User: How can a small protein grip a surface where exposed tryptophans and prolines lie among charged side chains? The target is the Activator of Hsp90 ATPase-like protein from Actinomycetes.

Target sequence: MGILDITNSYAGWLTLWLEPLGEDRWLRPGETFRIRSDYDGEERDFVVDFWVDDEDRAAGIANVTVSIERGNPDAEVTDDNGGLVECGHQRPPEIDQKWAKAREKWERRATP

Starting minibinder: MSKRRLNPHPMKVKLSSGEEVDVLQVAVEKVKDGRLVTYDVMYKKKMYTITLTLKKGMTYTDFKKELAKKVIKELE

Computed backbone of the complex, before any changes:
């Protein structure tokens, strides 16, 4: 089993992106989440990419993408108490609205 | 239509012209041969929808290479 712990030591939000599953989880300052993949071999299982764009920085959001290389993305995320952390955990409500608006704008650019 | 999310950190694919396009993951579905992953690409005001199966035994790195090839083929 591949295991990776992600700790948010940033003063704002840390968004955890799991790829290729296409999932998000949101960490408050001080939180640690554990990612477990179903890969049982010895090769590299996780690729980690930290990123912050200007808009996220202004909003107090940092991002980490964890790509599951070999586990054919059956991954589980747990908190410090072993509790399951589901996709969308702690996502601020304004983010859903922001994403919906951005999608509408993007699709509008496709019309002749 | 399935719920869509906008991936704020899309994969970038460079075309032979040197242009880069954003490739946004919009769906993942478990199938018998692995996972079927669907992407949207905006290029010259047209939206392309591209699907590719992440097969059992395939690394995500190799999958992304095959996806980039398919994007280039569809756009060029």
């Amino acid at each position: 089993m591949g295991i990776l712990d992600i700790t948010n030591s940033y003063a704002g939000w840390l968004t955890l992106w799991l790829e290729p599953l296409g999932e998000d989880r949101w960490l408050r300052p001080g939180e640690t989440f554990r990612i477990r993949s179903d890969y049982d071999g010895e090769e590299r299982d996780f690729v980690v990419d930290f990123w912050v764009d200007d808009e996220d920085r202004a909003a107090g959001i940092a991002n980490v993408t964890v790509s599951i290389e070999r586990g054919n993305p059956d991954a589980e995320v747990t908190d410090d108490n072993g509790g399951l952390v589901e996709c969308g955990h702690q996502r601020p409500p304004e983010i859903d609205q922001k994403w919906a608006k951005a999608r509408e704008k993007w699709e509008r650019r496709a019309t002749p | 239509m399935s719920k869509r999310r906008l991936n704020p950190h899309p994969m970038k694919v460079k075309l032979s012209s040197g242009e880069e396009v954003d490739v946004l993951q919009v769906a993942v579905e478990k199938v018998k041969d692995g996972r079927l992953v669907t992407y949207d690409v905006m290029y010259k005001k047209k939206m392309y929808t591209i699907t590719l199966t992440l097969k059992k035994g395939m690394t995500y790195t190799d999958f992304k290479k095959e996806l980039a090839k398919k994007v280039i083929k569809e756009l060029e």

Model: It has to cover nonpolar patches while giving polar groups partners to replace the water they lose. All structures and binding effects here are computed predictions, not experimental measurements.

User: What does p.Val26Ile do to the binder?

Model: Val26, in the binder's second strand, only grazes target Arg103. The replacement is predicted to be tolerated, with no gain, so the starting design stays. Isoleucine likewise skims Arg103, suggesting that its extra carbon finds little to cover.

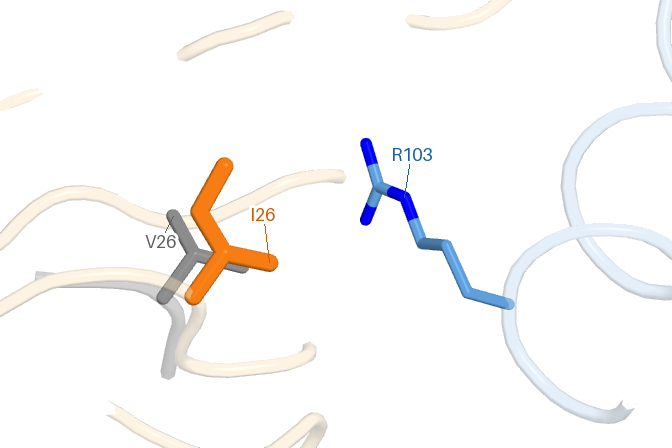
The p.Val26Ile site beside target Arg103, with the old side chain gray, the new one orange and the target blue. Here and below, any dashes link polar atoms that lie close in one sampled model; only those that persist from model to model count as bonds in the text.

User: What about p.Met1Ser?

Model: Met1, at the binder's tip, has no lasting contact with the target. This mutant is predicted to be advantageous and becomes the best design so far. Serine has no steady partner either, so the contacts do not explain the gain.

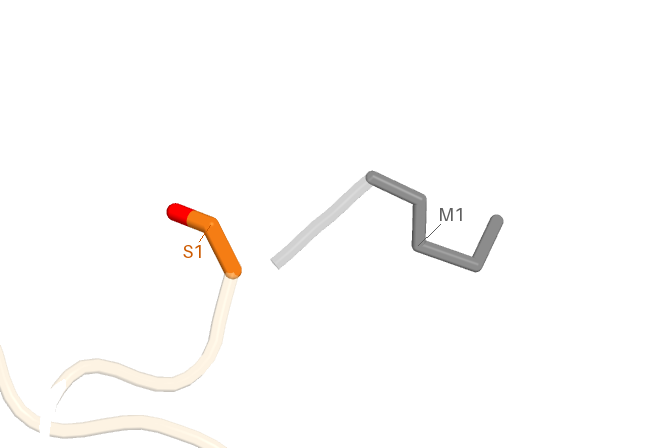
The p.Met1Ser site, with the old binder laid onto the new pose.

User: With Ser1 in place, how does p.Leu54Val + p.Thr59Gln fare?

Model: Leu54, in the fourth strand, rests on target Pro20, and loop residue Thr59 lies against target Glu69 and Arg70. The pair is predicted to be damaging and is dropped. The pose shifts: Val54 meets target Pro73, Gln59 meets target Gly71, and binder Tyr60 loses packing. The original residues may seat the binder better, though neither replacement can be blamed separately.

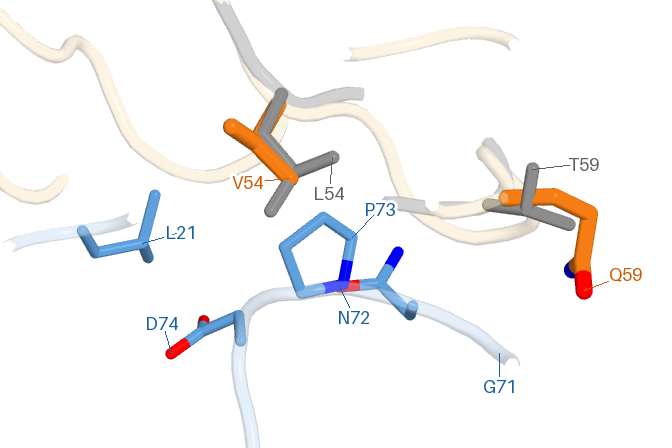
The p.Leu54Val + p.Thr59Gln sites near target Leu21, Gly71 and Pro73, with the old binder overlaid on the new pose.

User: And p.Asp40Glu?

Model: Asp40, in the third strand, forms a salt bridge with target Arg103 and touches target Trp106. The longer acid is predicted to be tolerated, but no better, and is not kept. It preserves both contacts and adds a hydrogen bond to Trp106, apparently worth little here.

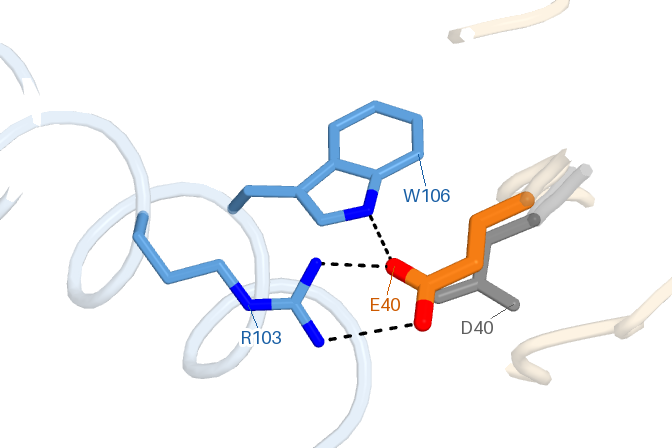
The p.Asp40Glu replacement with target Arg103 and Trp106.

User: What happens with p.Tyr60Arg?

Model: Tyr60, in the binder's first helix, nestles against target Glu19, Pro20 and Ser67, and shares a backbone hydrogen bond with target Glu69. Arginine is predicted to be severely damaging, so tyrosine stays. No reliable pose emerges to show new contacts. A flexible, charged chain is plausibly a poor substitute for the ring's flat packing surface.

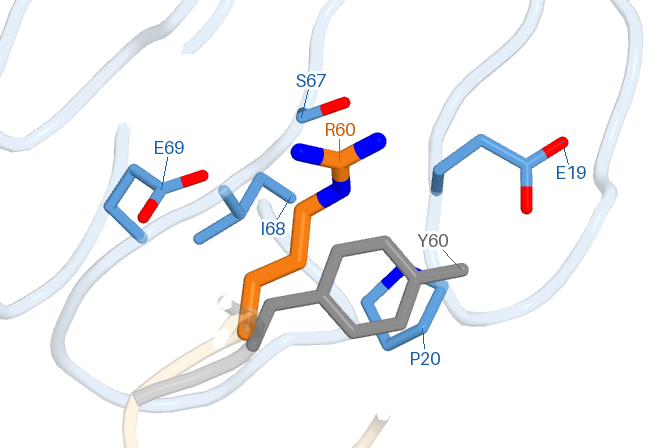
The p.Tyr60Arg site among target Glu19, Pro20, Ser67 and Glu69.

User: How about p.Val28Lys + p.Met42Tyr?

Model: Val28, in the second strand, touches target Leu21, while Met42, in the third, covers target Trp106, Arg109 and Ala110. The predicted effect is neutral, and neither is retained. Lys28 still touches Leu21 and hydrogen-bonds to its backbone, and Tyr42 covers Trp106 and Arg109. Binder Asp40 loses its salt bridge, so gains and losses may cancel.

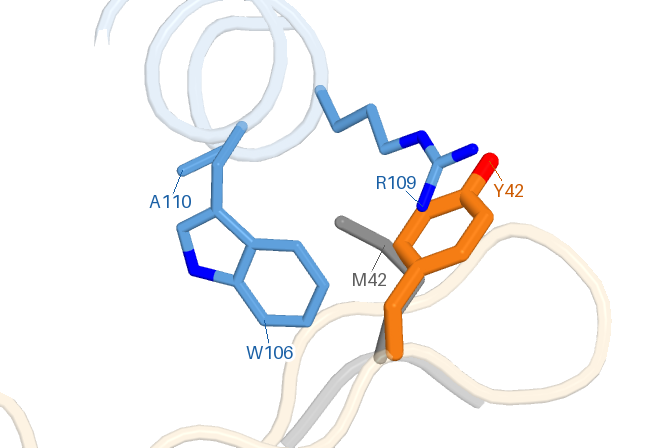
The p.Met42Tyr replacement beside target Trp106, Arg109 and Ala110.

User: What comes of p.Arg4Lys?

Model: Arg4, in the binder's opening loop, has no regular target partner. Lysine is predicted to be tolerated, leaving the best design so far unchanged. It hydrogen-bonds to the backbone of target Leu21, but binder Val28 loses touch with that residue, perhaps an even trade.

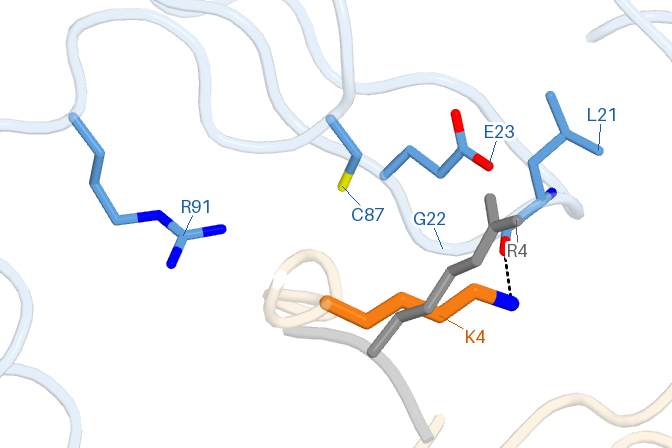
The p.Arg4Lys site near target Leu21, Gly22 and Arg91.

User: And p.Met42Gln + p.Tyr60Arg?

Model: Binder Met42 lies on the patch around target Trp106, and binder Tyr60 on the one around target Pro20. Predicted to be severely damaging, this mutant is discarded. Gln42 keeps methionine's partners and bonds to the Trp106 backbone. Arg60 reaches target Ser67 and Glu69 but leaves Glu19 and Pro20. Since p.Tyr60Arg alone is also very costly, losing the ring is the likely cause.

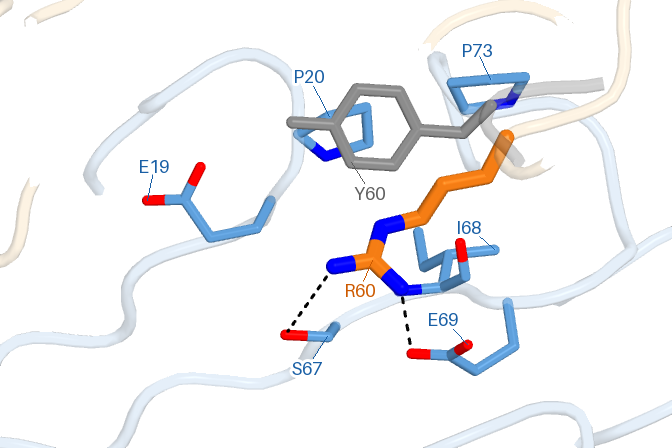
The p.Tyr60Arg site near target Glu19, Pro20, Ser67 and Glu69, with the old binder superimposed on the new pose.

User: What does p.Arg5Tyr + p.Arg35Glu do?

Model: Loop residue Arg5 brushes several target residues, including Trp99. Arg35, in the third strand, lies on target Leu21 and Pro73 and pairs with target Asp74. The combination is predicted to be tolerated but is not adopted. Tyr5 settles on target Trp99 and Ala100, while Glu35 keeps the packing without the salt bridge, which suggests that bridge is dispensable.

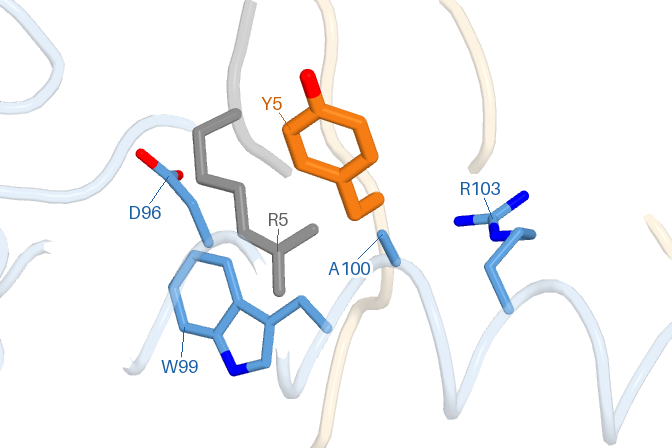
The p.Arg5Tyr site near target Trp99 and Ala100, with the old binder laid onto the new pose.

User: What about p.Arg5Glu + p.Met42Ile?

Model: Binder Arg5 has only glancing contacts, whereas Met42 sits against target Trp106, Arg109 and Ala110. Predicted binding is essentially unchanged, so both stay. Glu5 skims target Trp99 and Arg103, and Ile42 adds target Glu107 to methionine's partners. Either the extra packing is worth little or the other replacement offsets it.

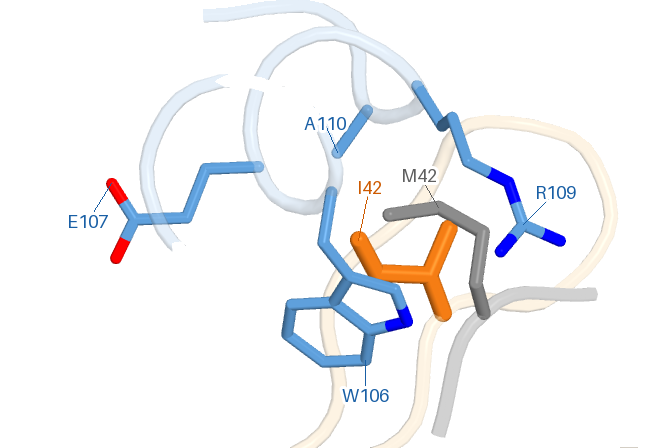
The p.Met42Ile replacement with target Trp106, Glu107, Arg109 and Ala110.

User: How does p.Lys30His + p.Tyr60Asp compare?

Model: Lys30, in the second strand, forms a salt bridge with target Asp74, and Tyr60 covers target Glu19, Pro20 and Ser67. This pair is predicted to be damaging and is set aside. His30 has no stable contact. Asp60 still touches Pro20 but brings negative charge close to target Glu19 and Glu69. Repulsion, reduced packing and the missing bridge could all contribute.

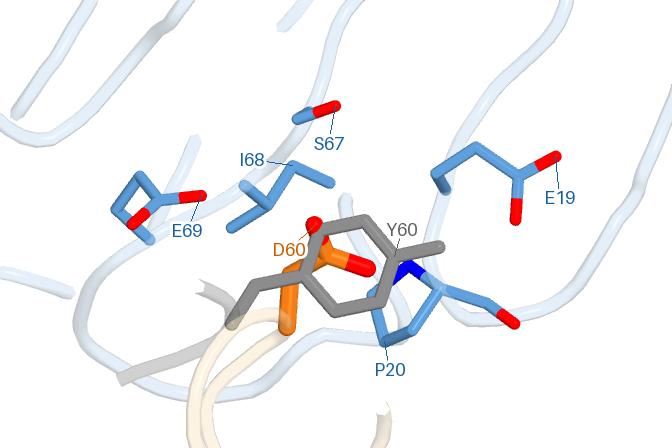
The p.Tyr60Asp site among target Glu19, Pro20, Ser67 and Glu69.

User: And p.Leu6Ile + p.Val41Leu?

Model: Loop residue Leu6 touches target Gly22, and Val41, in the third strand, hardly reaches target Trp106. Together the replacements are predicted to be tolerated, and neither carries forward. Ile6 grazes target Trp17 and Trp99, and Leu41 remains marginal, so both positions seem peripheral.

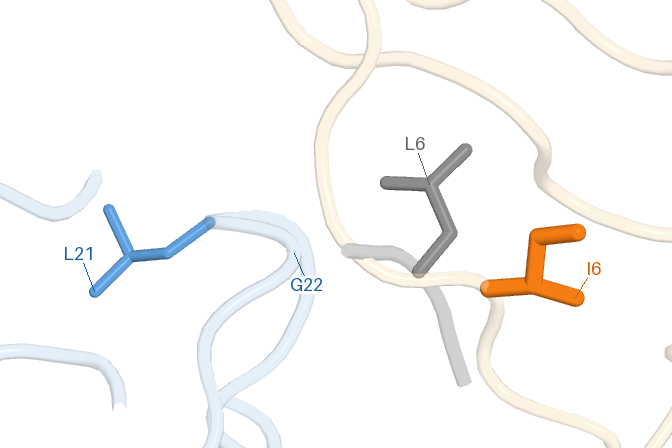
The p.Leu6Ile replacement beside target Leu21 and Gly22.

User: What happens with p.Asn7Lys + p.Met42Ile?

Model: Asn7, in the opening loop, touches target Trp17 and hydrogen-bonds to target Glu19, while Met42 covers the target's Trp106 patch. The pair is predicted to be advantageous, giving a new best design so far. Lys7 forms a salt bridge with Glu19, and Ile42 again adds target Glu107. Charge pairing and broader packing may both help, but neither replacement is examined alone.

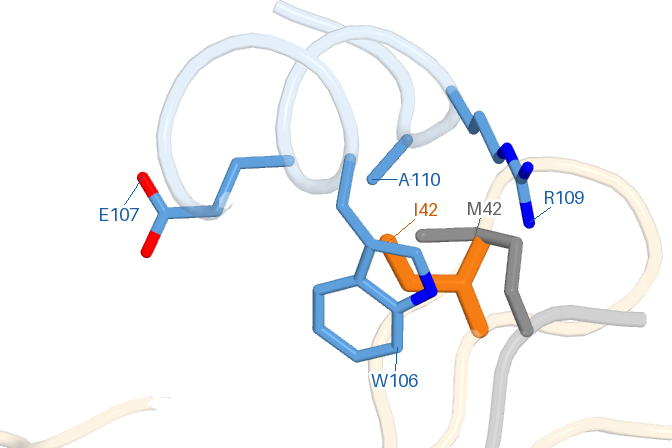
The p.Met42Ile site against target Trp106, Glu107, Arg109 and Ala110.

User: On that background, what does p.Arg35Tyr + p.Asp40Glu do?

Model: Binder Arg35 touches target Leu21 and pairs with Asp74, and binder Asp40 touches target Trp106 and pairs with Arg103. This mutant is predicted to be advantageous, and both replacements are kept. Tyr35 lies across target Leu21 and Pro73, while Glu40 retains its contacts and hydrogen-bonds to Trp106. Because p.Asp40Glu alone is neutral in an earlier design, the gain may come from the ring covering nonpolar surface, or from the combination.

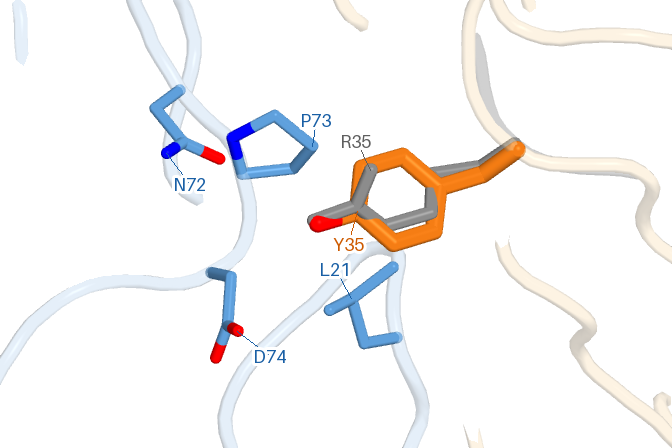
The p.Arg35Tyr replacement near target Leu21, Asn72, Pro73 and Asp74.

User: How about p.Val28Phe + p.Ile42Lys?

Model: Val28 contacts target Leu21, and Ile42 spans target Trp106, Arg109 and Ala110. The change is predicted to be damaging, so both remain. Phe28 reaches target Pro20, Leu21 and Pro73, but binder Tyr35 loses Leu21. Lys42 touches Trp106 and bonds to its backbone, giving up the other two partners. Competition between the binder's rings or thinner packing at position 42 could be responsible.

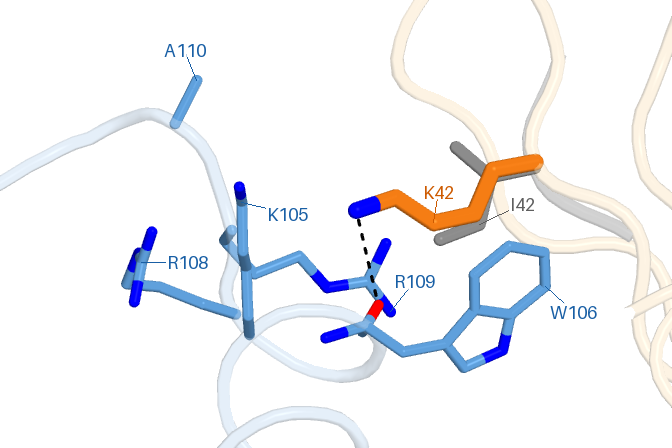
The p.Ile42Lys site beside target Trp106, Arg109 and Ala110.

User: And p.Leu6Asp + p.Thr59Arg?

Model: Leu6 now brushes the target helix around Trp99, and Thr59 rests on target Glu69 and Arg70. These replacements are predicted to be tolerated, without earning a place. Asp6 meets Trp99. Arg59 keeps threonine's packing and pairs with Glu69, but nearby Arg70 may repel it enough to cancel the benefit.

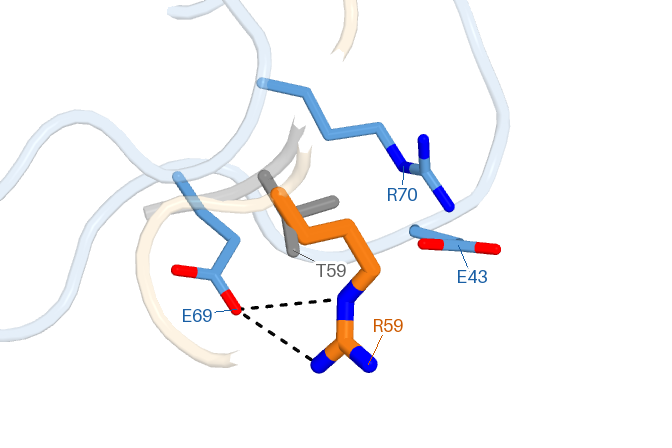
The p.Thr59Arg replacement with target Glu43, Glu69 and Arg70.

User: What comes of p.Met47Lys?

Model: Met47, in the fourth strand, only skims target Trp106 and Ala110. Lysine is predicted to be neutral and is not retained. It forms a salt bridge with target Glu107 while approaching target Arg103, so attraction and repulsion probably balance.

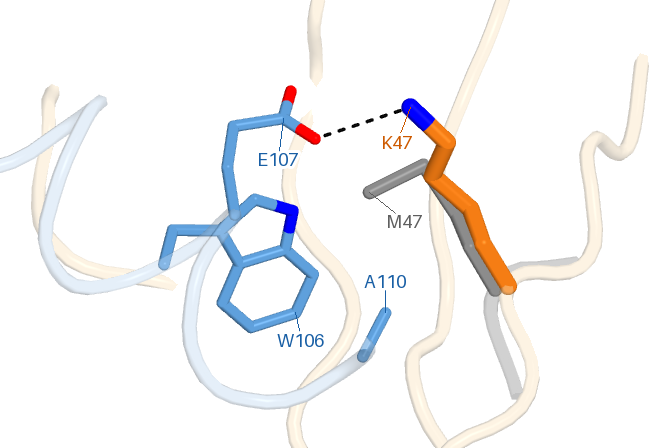
The p.Met47Lys site near target Trp106, Glu107 and Ala110.

User: What about p.Arg5Gln + p.Lys7Asn?

Model: Arg5 now touches target Trp99 and pairs with target Asp96, close to the target's positive Arg91. Lys7 lies on target Trp17 and pairs with target Glu19. The mutant is predicted to be tolerated, and the best design so far stands. Gln5 touches target Asp24 and Trp99 and hydrogen-bonds to Arg91, while Asn7 keeps Trp17 and hydrogen-bonds to Glu19. Neutral polar contacts seem able to substitute for these salt bridges.

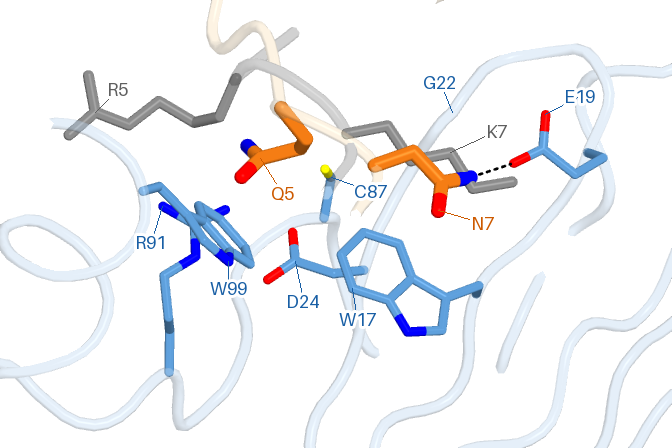
The p.Arg5Gln + p.Lys7Asn sites with target Trp17, Glu19, Asp24, Arg91 and Trp99.

User: And p.Arg5Glu + p.Lys7His?

Model: Binder Arg5 and Lys7 start with the same bridges to target Asp96 and Glu19. This pair is also predicted to be tolerated and is not adopted. Both bridges disappear, but Glu5 still touches target Trp99 and His7 target Trp17, suggesting that this loop does not depend on those charges.

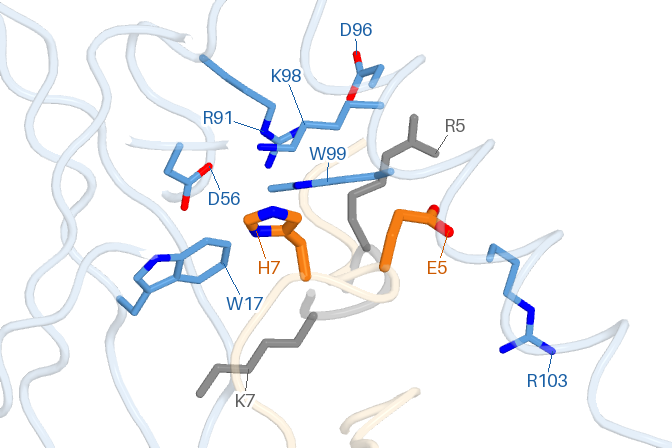
The p.Arg5Glu + p.Lys7His sites near target Trp17, Arg91, Asp96 and Trp99.

User: Which design is best overall?

Model: It carries p.Met1Ser + p.Asn7Lys + p.Arg35Tyr + p.Asp40Glu + p.Met42Ile. It is predicted to be far better than the start, with a confidently modelled interface.

Final sequence: SSKRRLKPHPMKVKLSSGEEVDVLQVAVEKVKDGYLVTYEVIYKKKMYTITLTLKKGMTYTDFKKELAKKVIKELE

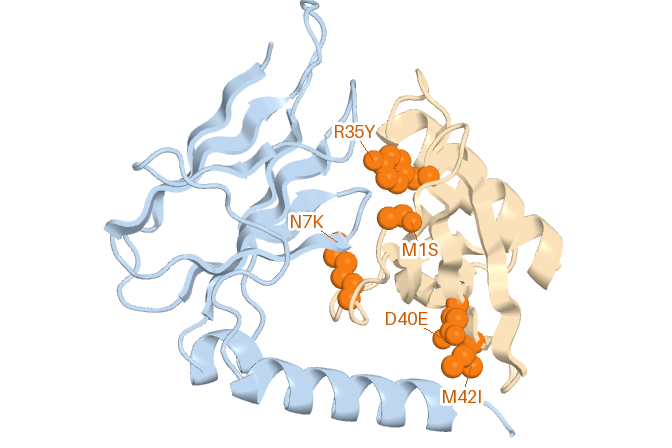
The final complex, with the target pale blue, the binder pale orange and side chains that differ from the start as orange spheres.

User: What does this target want from a binder?

Model: The predictions favor packing on two patches. On the first, binder Tyr60 covers target Glu19, Pro20 and Ser67, and every mutant with a charged residue at position 60 fares worse. Binder Val28, Tyr35 and Leu54 supply nonpolar surface for target Pro20, Leu21 and Pro73. Binder Gln25 and Thr61 add hydrogen bonds, though neither is varied.

On the second, around target Trp106, the favored design has hydrophobic Ile42 alongside Glu40, an acid that reaches both target Arg103 and Trp106. The binder's opening loop is more permissive: Lys7 pairs with target Glu19, but positions 4 to 7 accept other side chains.

The predictions argue against charge at position 60 and, less directly, against the paired changes that shrink Leu54 while lengthening Thr59, or enlarge Val28 while putting lysine at 42. A new salt bridge beside a like charge brings no predicted gain.